Researcher: The surface this antibody Fv covers is a helical patch, with neighbouring strand and loop residues, on an ABM domain-containing protein from Cyanobacteriota.

The target sequence is: MVLISVTRLHLRAPRYLPAFLWHNIMSVWQILNTPGFLSGKLFRDEHGAFWTLTAWKDELAMRNYRNSGSHRQAMRYLPHWCDEVAVVHWQQLDSNLPDTNKAHYCMVAEGHFTKVLHPSVAHQRREIPSPTSPKAIALHPLKKS

The starting binder is: VH: QVQLQESGPGLVKPSETLSLTCTVSGFSVSDYSLHWVRQAPGKGLEWLGVIYPSRATLYNTPFTSRLTISVDTSKNQFSLKLSSVTAADTAVYYCARLSLFEDSHWGQGTLVTVSS VL: EIVLTQSPDFQSVTPKEKVTITCRASQSVGDLLHWYQQKPDQSPKLLIKHVSVRMSGIPSRFSGSGSGTDFTLTINSLEAEDAATYYCQQIENGLWTFGQGTKLEIK

Structure prediction before any mutation:
Amino acid sequence: MVLISVTRLHLRAPRYLPAFLWHNIMSVWQILNTPGFLSGKLFRDEHGAFWTLTAWKDELAMRNYRNSGSHRQAMRYLPHWCDEVAVVHWQQLDSNLPDTNKAHYCMVAEGHFTKVLHPSVAHQRREIPSPTSPKAIALHPLKKS
Amino acid sequence: QVQLQESGPGLVKPSETLSLTCTVSGFSVSDYSLHWVRQAPGKGLEWLGVIYPSRATLYNTPFTSRLTISVDTSKNQFSLKLSSVTAADTAVYYCARLSLFEDSHWGQGTLVTVSS
Amino acid sequence: EIVLTQSPDFQSVTPKEKVTITCRASQSVGDLLHWYQQKPDQSPKLLIKHVSVRMSGIPSRFSGSGSGTDFTLTINSLEAEDAATYYCQQIENGLWTFGQGTKLEIK
């Protein structure tokens, strides 16, 4: 079973954008070289939120990425930078990434809202607006797994 | 084992409020999205609405002014109230736990007739 | 909102024949399109999720396909137990929509 992970992050102020983008670039480099990574898609919706969609050979591969390297370091800052953080993951038979409709619905219906230090009203109410995203960046592994 | 069971009056007078309760077992109402769907006699399925684990609700457009879905976690139940009913609201009402990832789970359905 | 139109509304079929049921969406939908079976006096049962993925315990004679606005449920070699009403269903912006249904009867 392939593991699909969806993450939505909203920065609480523009001043965190440079640090967030730097760590995002480093986390992207890490993921491209991570064993068990199958594919990914990144986009920013019209509400300013950052969406990450990834497919993994199994849950262990995803957890090993999440808990190591640059991504682990970035996770320590997210509660300070973000006023909204939500994640959802599930298993499926194929490695197809969800479209935006499915990603949004899975998040609303089954998402986990991560504790942040300065939650927005939307985060406190578990509200996620429907994303419209005309363009996304595709990610593919640099290493054959 | 996941089970859902509808209960409530089978007969409701026009202009009154239809009220149904779904009692669930095998899972907590606080952990899943929970739905109501109805089916008029001889007609197709009509989705009424959902309550999410956050307690937020979303209702089908024709019902936004008349429909209330709520949860009672202490009794492991969720409920439907539909106000100002007419004969057009006569239907079999189903409660359901619906998911994108797993099988659907439905109650047996209960017929509610709106009649004087 | 999105309307799902099934074709045919009703079909009387001979056992072992191939049956095709279509579902047309009023606008393009993603892969959140599902197929339900409802036998007389029973609750609906999910057959196929995400256009083409059979649920556990569903016989291989059932298959789904399609994209965009046009979707198909196919029953290869119909059996008597397949006499039921079939519904397509989709989710957009959290709103659930069912098609009007297709009733299959055995000749």
């Amino acid at each position: 079973m392939v593991l699909i992970s969806v993450t939505r992050l909203h920065l609480r102020a523009p001043r965190y954008l440079p640090a967030f983008l730097w760590h995002n670039i480093m986390s992207v480099w890490q993921i491209l070289n991570t064993p068990g990574f199958l594919s990914g898609k990144l986009f920013r919706d019209e509400h300013g939120a950052f969406w990450t969609l990834t497919a993994w050979k199994d849950e262990l591969a995803m957890r090993n990425y999440r808990n190591s390297g640059s991504h682990r370091q970035a996770m320590r800052y997210l509660p300070h930078w973000c006023d909204e953080v939500a994640v959802v993951h599930w298993q499926q038979l194929d490695s197809n990434l969800p479209d935006t409709n499915k990603a949004h619905y899975c998040m609303v219906a089954e998402g986990h809202f991560t504790k942040v230090l300065h939650p927005s009203v939307a985060h406190q109410r578990r509200e996620i607006p429907s994303p419209t995203s005309p363009k996304a960046i595709a990610l593919h592994p640099l290493k054959k797994s | 084992q996941v089970q859902l069971q509808e209960s409530g009056p089978g007969l409701v007078k026009p202009s009154e409020t239809l009220s149904l309760t779904c009692t669930v077992s095998g899972f907590s109402v606080s952990d899943y999205s929970l739905h109501w769907v109805r089916q008029a006699p001889g007609k197709g399925l009509e989705w009424l609405g959902v309550i999410y684990p956050s307690r937020a609700t979303l209702y089908n457009t024709p019902f936004t002014s008349r429909l209330t879905i709520s949860v009672d976690t202490s009794k492991n139940q969720f409920s439907l109230k539909l106000s100002s009913v007419t004969a057009a609201d006569t239907a079999v009402y189903y409660c359901a736990r619906l998911s994108l990832f797993e099988d659907s789970h439905w109650g047996q359905g209960t017929l509610v007739t709106v009649s004087s | 909102e999105i309307v799902l139109t099934q074709s045919p509304d009703f079909q009387s079929v001979t056992p072992k024949e191939k049956v095709t049921i279509t579902c047309r969406a009023s606008q393009s939908v993603g892969d959140l399109l599902h197929w339900y079976q409802q036998k007389p006096d029973q609750s609906p049962k999910l057959l196929i999720k995400h256009v083409s993925v059979r649920m556990s315990g569903i016989p291989s004679r059932f298959s789904g396909s399609g994209s965009g606005t046009d979707f198909t449920l196919t029953i290869n070699s119909l059996e008597a137990e397949d006499a039921a009403t079939y519904y397509c269903q989709q989710i957009e912006n959290g709103l659930w929509t069912f098609g009007q249904g297709t009733k299959l009867e055995i000749k």

How should I read the comparisons?

Modeller: All structures and binding outcomes here are computed, not measured. Each step makes one substitution in the template, the best design so far. Binder residues carry VH or VL and are numbered sequentially along each chain; unprefixed residues belong to the target.

Researcher: Does VH Y52S weaken or strengthen binding to the target?

Modeller: It weakens predicted binding, so the template stays. In CDR-H2, the tyrosine rests against V108 and A109 on the target helix, while the serine variant has no reliable placement. Serine is probably too small and polar to cover that hydrophobic patch.

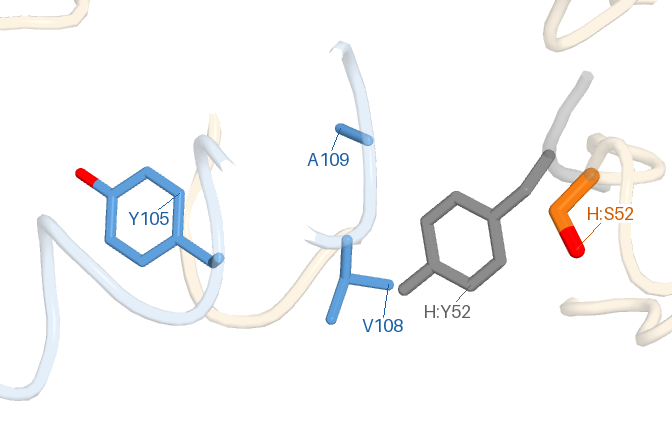
VH Y52S is shown with the old side chain gray, the new one orange, and target residues Y105, V108 and A109 blue. These views use one predicted model apiece and draw its polar contacts as dashes; some don't hold up in repeat predictions, and the text doesn't count them.

Researcher: Does the VH F101I variant bind more tightly than the template?

Modeller: No, modelled binding is far weaker. This CDR-H3 phenylalanine packs against W90, C106 and E110, spanning strand and helix. The isoleucine variant's pose is uncertain, but since isoleucine is also hydrophobic, the ring's size and flat shape appear to matter.

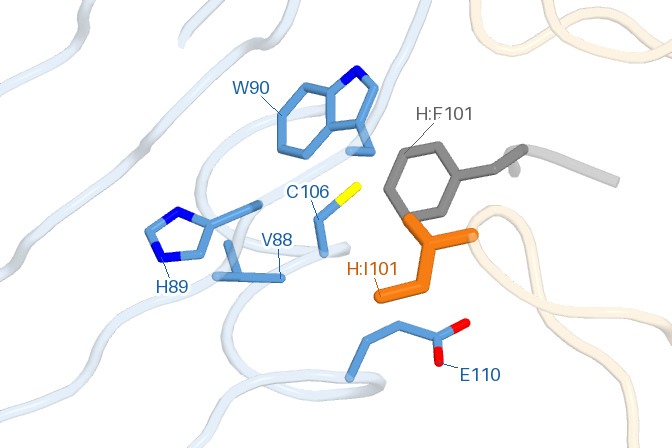
VH F101I is shown with target residues including W90, C106 and E110.

Researcher: Where does VH L100V stand relative to the template?

Modeller: Behind it in predicted binding. The leucine, also in CDR-H3, lies against Y105 and C106. Valine's contacts cannot be assigned with confidence; being shorter and branched nearer the backbone, it may not reach across the same surface.

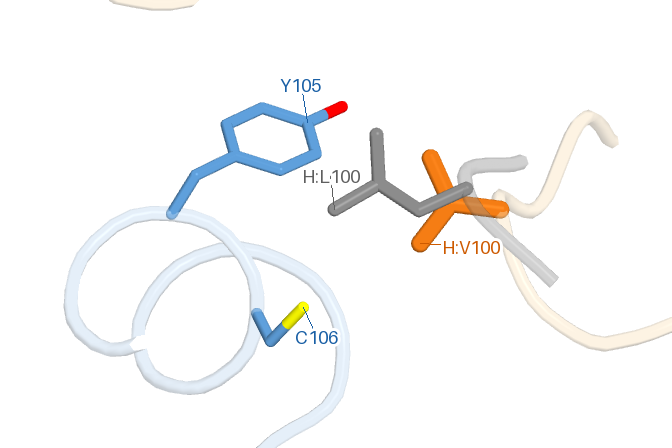
VH L100V is shown with target residues Y105 and C106.

Researcher: Is the VL L32Q variant a poorer binder than the template?

Modeller: Yes, it is predicted to be far poorer. The CDR-L1 leucine sits against N101 and K102, and the glutamine variant has no dependable pose. Although both target residues are polar, lysine has a long hydrocarbon stem, which may suit leucine better than an amide needing hydrogen-bond partners.

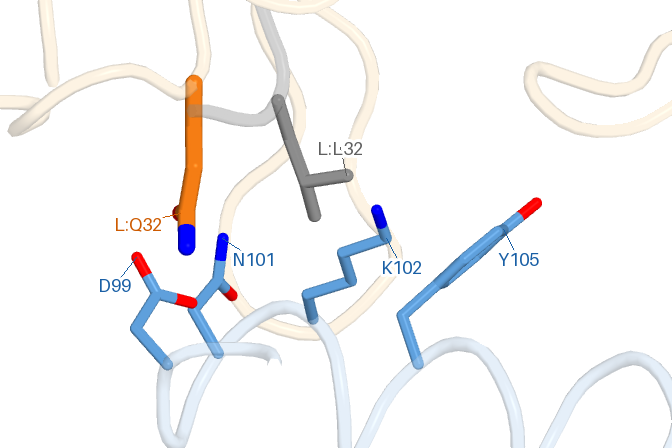
VL L32Q, laid onto the earlier design's pose, is shown with target residues D99, N101, K102 and Y105.

Researcher: Does VL G30R give better affinity than the template has?

Modeller: No, computed affinity is about equal, so glycine stays. This CDR-L1 position goes from grazing D99 to forming a salt bridge with it. Elsewhere, VH D31 gains a salt bridge with R126 and VL V53 meets M1, but VL L32 loses its packing against K102. These changes may offset one another, and exposed salt bridges often add little because water competes for the charges.

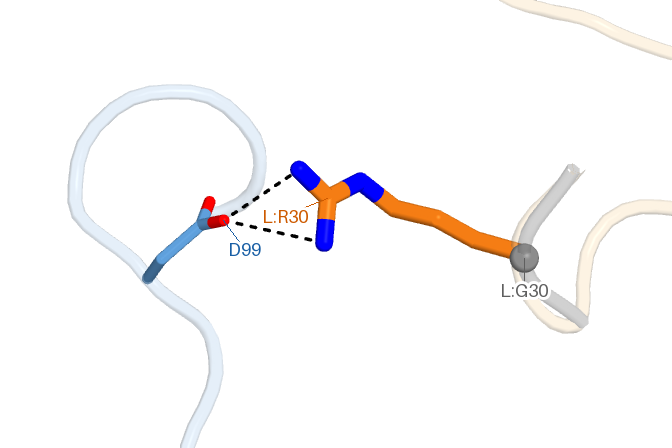
VL G30R is shown with target residue D99, the old binder laid onto the new pose.

Researcher: Does VL G94P weaken or strengthen binding?

Modeller: It strengthens predicted binding, and this variant becomes the template. The CDR-L3 glycine hardly reaches Y105, whereas proline packs against it. VL I91 loses its own packing there, but VH L100 gains contact with A109, and R126 gains a hydrogen bond from the VH S30 backbone and a salt bridge with VH D31. Proline plausibly helps by giving the aromatic ring a nonpolar partner and stiffening the loop.

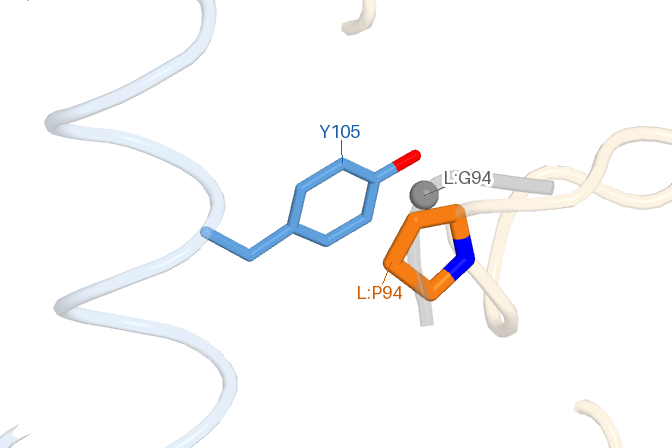
VL G94P is shown with target residue Y105, the old binder laid onto the new pose.

Researcher: Does VH S99N bind more tightly than this template?

Modeller: No, binding is expected to be far weaker. The CDR-H3 serine hydrogen-bonds to E110, and with asparagine the binding arrangement is unclear. Asparagine can donate hydrogen bonds too, so the likely problem is fitting a larger amide where a short hydroxyl sits.

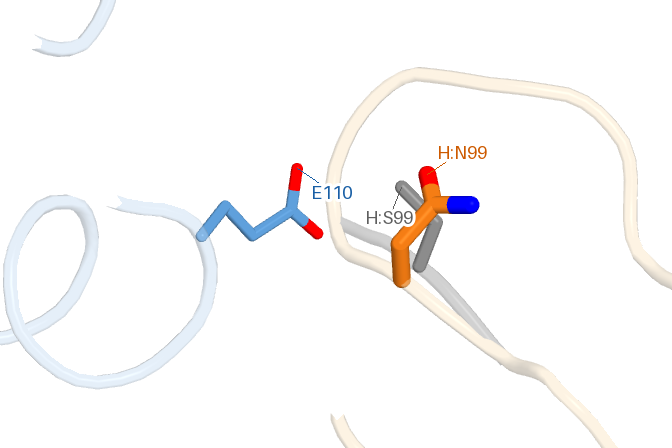
VH S99N is shown with target residue E110.

Researcher: Where does VH S54E stand against the template?

Modeller: Far behind in modelled binding. The CDR-H2 serine only brushes R125, R126 and E127, and the glutamate variant cannot be placed reliably. Nearby arginines might seem to invite an acid, but repulsion from E127 or the added bulk could outweigh that attraction.

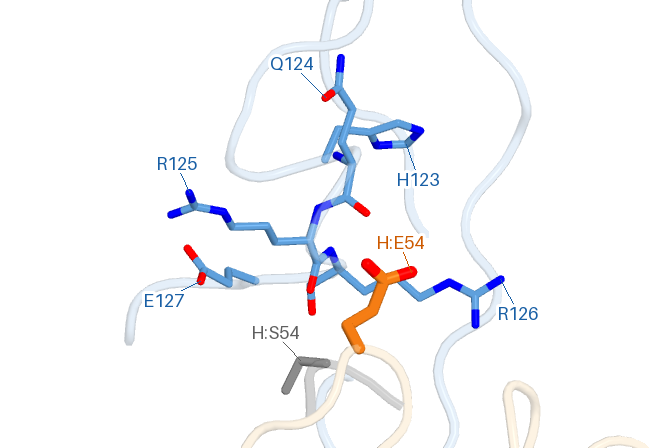
VH S54E, laid onto the earlier design's pose, is shown with target residues H123 through E127.

Researcher: Is VL V51I a poorer binder than the template?

Modeller: No, it is predicted to be a better binder and is carried forward. Isoleucine adds a little hydrophobic bulk to CDR-L2, but neither it nor valine makes steady contact with the target. The contacts do not explain this gain.

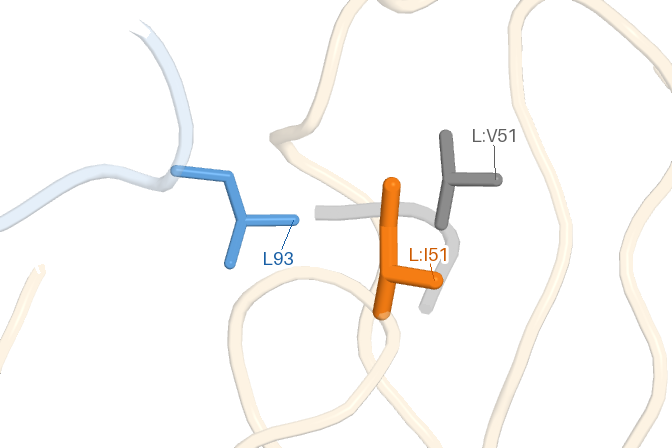
VL V51I is shown with target residue L93.

Researcher: Does VH S33R improve on the template's affinity?

Modeller: No, predicted affinity is poorer. The CDR-H1 serine hydrogen-bonds to the backbone of A109. Arginine keeps that bond, packs against A109 and adds a salt bridge with E110, so the contacts alone would suggest a gain. Perhaps confining a long, charged side chain and stripping away its water costs more than those contacts return.

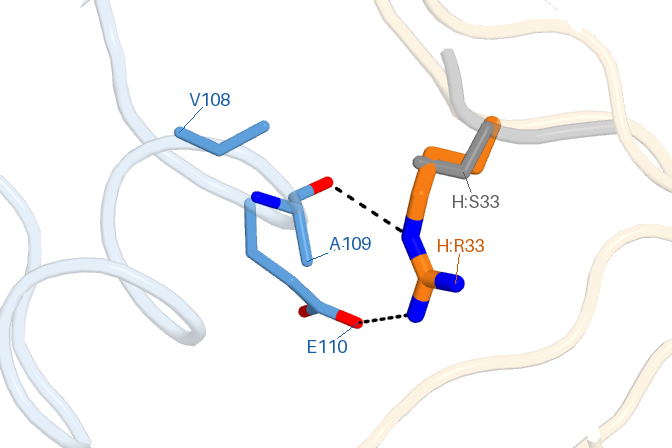
VH S33R is shown with target residues V108, A109 and E110.

Researcher: Does VH S33Y weaken or strengthen binding?

Modeller: It greatly weakens computed binding. The serine's bond to the A109 backbone gives way to an uncertain pose. Taken with the arginine result, this suggests that the position suits a small hydrogen-bonding side chain and tolerates bulk poorly.

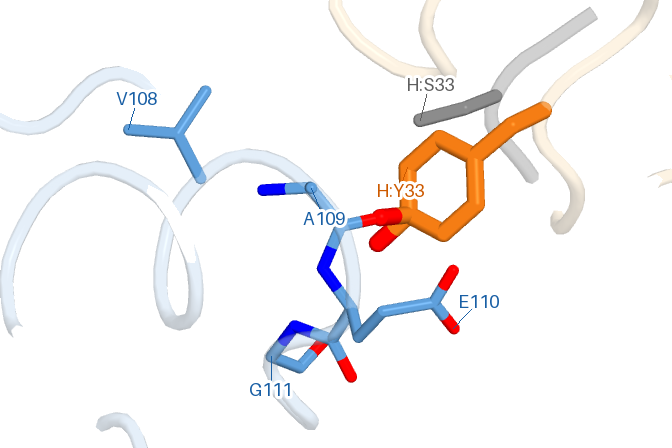
VH S33Y is shown with target residues V108 through G111.

Researcher: Does VH F101V bind more tightly than the template?

Modeller: No, predicted binding is far weaker. No trustworthy pose emerges to replace phenylalanine's packing against W90, C106 and E110. Valine is smaller still than isoleucine and presumably cannot fill the ring's space either.

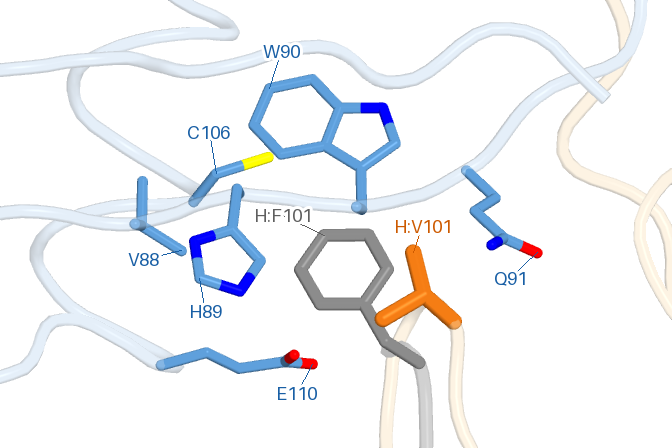
VH F101V is shown with target residues including W90, C106 and E110.

Researcher: Where does VL S52I stand relative to the template?

Modeller: Ahead in predicted binding, so it becomes the template. The CDR-L2 serine scarcely meets L93, while isoleucine packs against that loop leucine. VL D31 also gains packing with L93 and a hydrogen bond to its backbone. Pairing hydrophobic side chains probably helps, and may settle the target loop against the light chain.

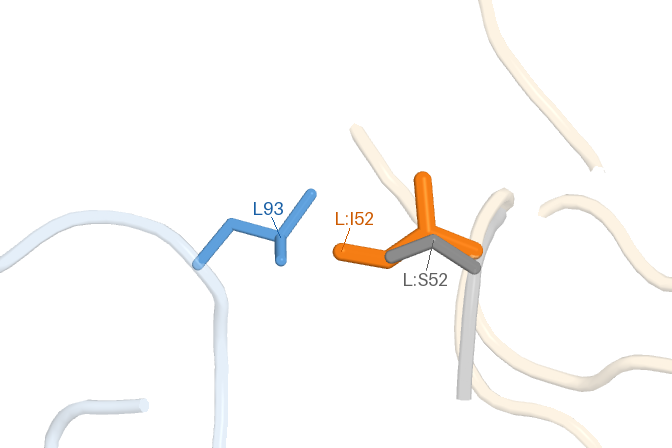
VL S52I is shown with target residue L93.

Researcher: Is VL N93D a poorer binder than the template?

Modeller: Yes, it is modelled as poorer. In this template the CDR-L3 asparagine only skims Y105, and aspartate does the same, so direct contacts offer no explanation. As the two are similar in size, the new negative charge or the loss of a hydrogen-bond donor may be responsible.

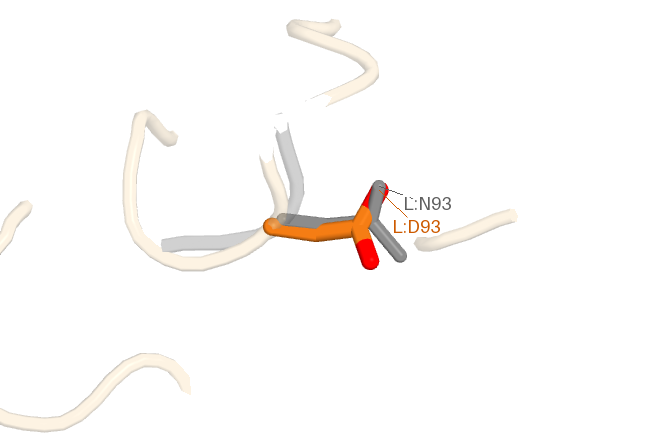
VL N93D is shown with no target residue close enough to be drawn.

Researcher: Does VH F101T give better affinity than the template has?

Modeller: No, predicted affinity is far poorer. Threonine still touches W90, but loses C106 and trades packing against E110 for a hydrogen bond. Elsewhere, VL H50 gains a hydrogen bond to the Q91 backbone, while VH L100 loses contact with A109. As with isoleucine and valine, a branched side chain seems unable to replace the ring, even with added polar bonds.

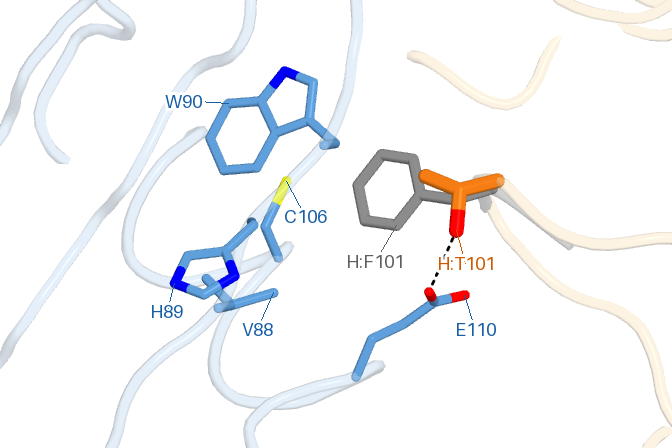
VH F101T is shown with target residues including W90, C106 and E110.

Researcher: Which design is best overall?

Modeller: The one carrying VL G94P, VL V51I and VL S52I. Its predicted binding is far better than the starting design's, and its interface is modelled with confidence.

Its sequence is: VH: QVQLQESGPGLVKPSETLSLTCTVSGFSVSDYSLHWVRQAPGKGLEWLGVIYPSRATLYNTPFTSRLTISVDTSKNQFSLKLSSVTAADTAVYYCARLSLFEDSHWGQGTLVTVSS VL: EIVLTQSPDFQSVTPKEKVTITCRASQSVGDLLHWYQQKPDQSPKLLIKHIIVRMSGIPSRFSGSGSGTDFTLTINSLEAEDAATYYCQQIENPLWTFGQGTKLEIK

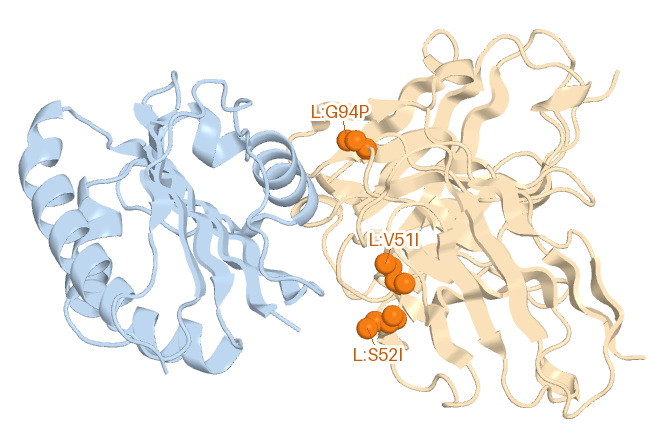
The whole final complex is shown with the target pale blue, the binder pale orange, and side chains that differ from the start as orange spheres.

Researcher: What does this target want from a binder?

Modeller: The predictions favor substantial hydrophobic side chains over the helix and adjoining strand: the ring of VH F101 against W90, C106 and E110, VH L100 against Y105 and C106, and VH Y52 over V108 and A109. Beside them, they favor small hydrogen-bond donors, with VH S33 meeting the A109 backbone and VH S99 meeting E110.

On the light chain, they prefer nonpolar residues at several positions: VL P94 against Y105, VL I52 against L93, leucine over glutamine at VL 32, and VL I51 despite its lack of steady contact. The final model also has VL W96 and the VL I91 backbone hydrogen-bonding to Y105, and VH D31 pairing with R126, though no step tests those positions.

The predictions disfavor shrinking the heavy chain's packing residues, enlarging its serines at 33 and 99, and placing glutamate at VH 54 or aspartate at VL 93. An extra salt bridge is not enough by itself, as neither VL G30R nor VH S33R improves computed binding.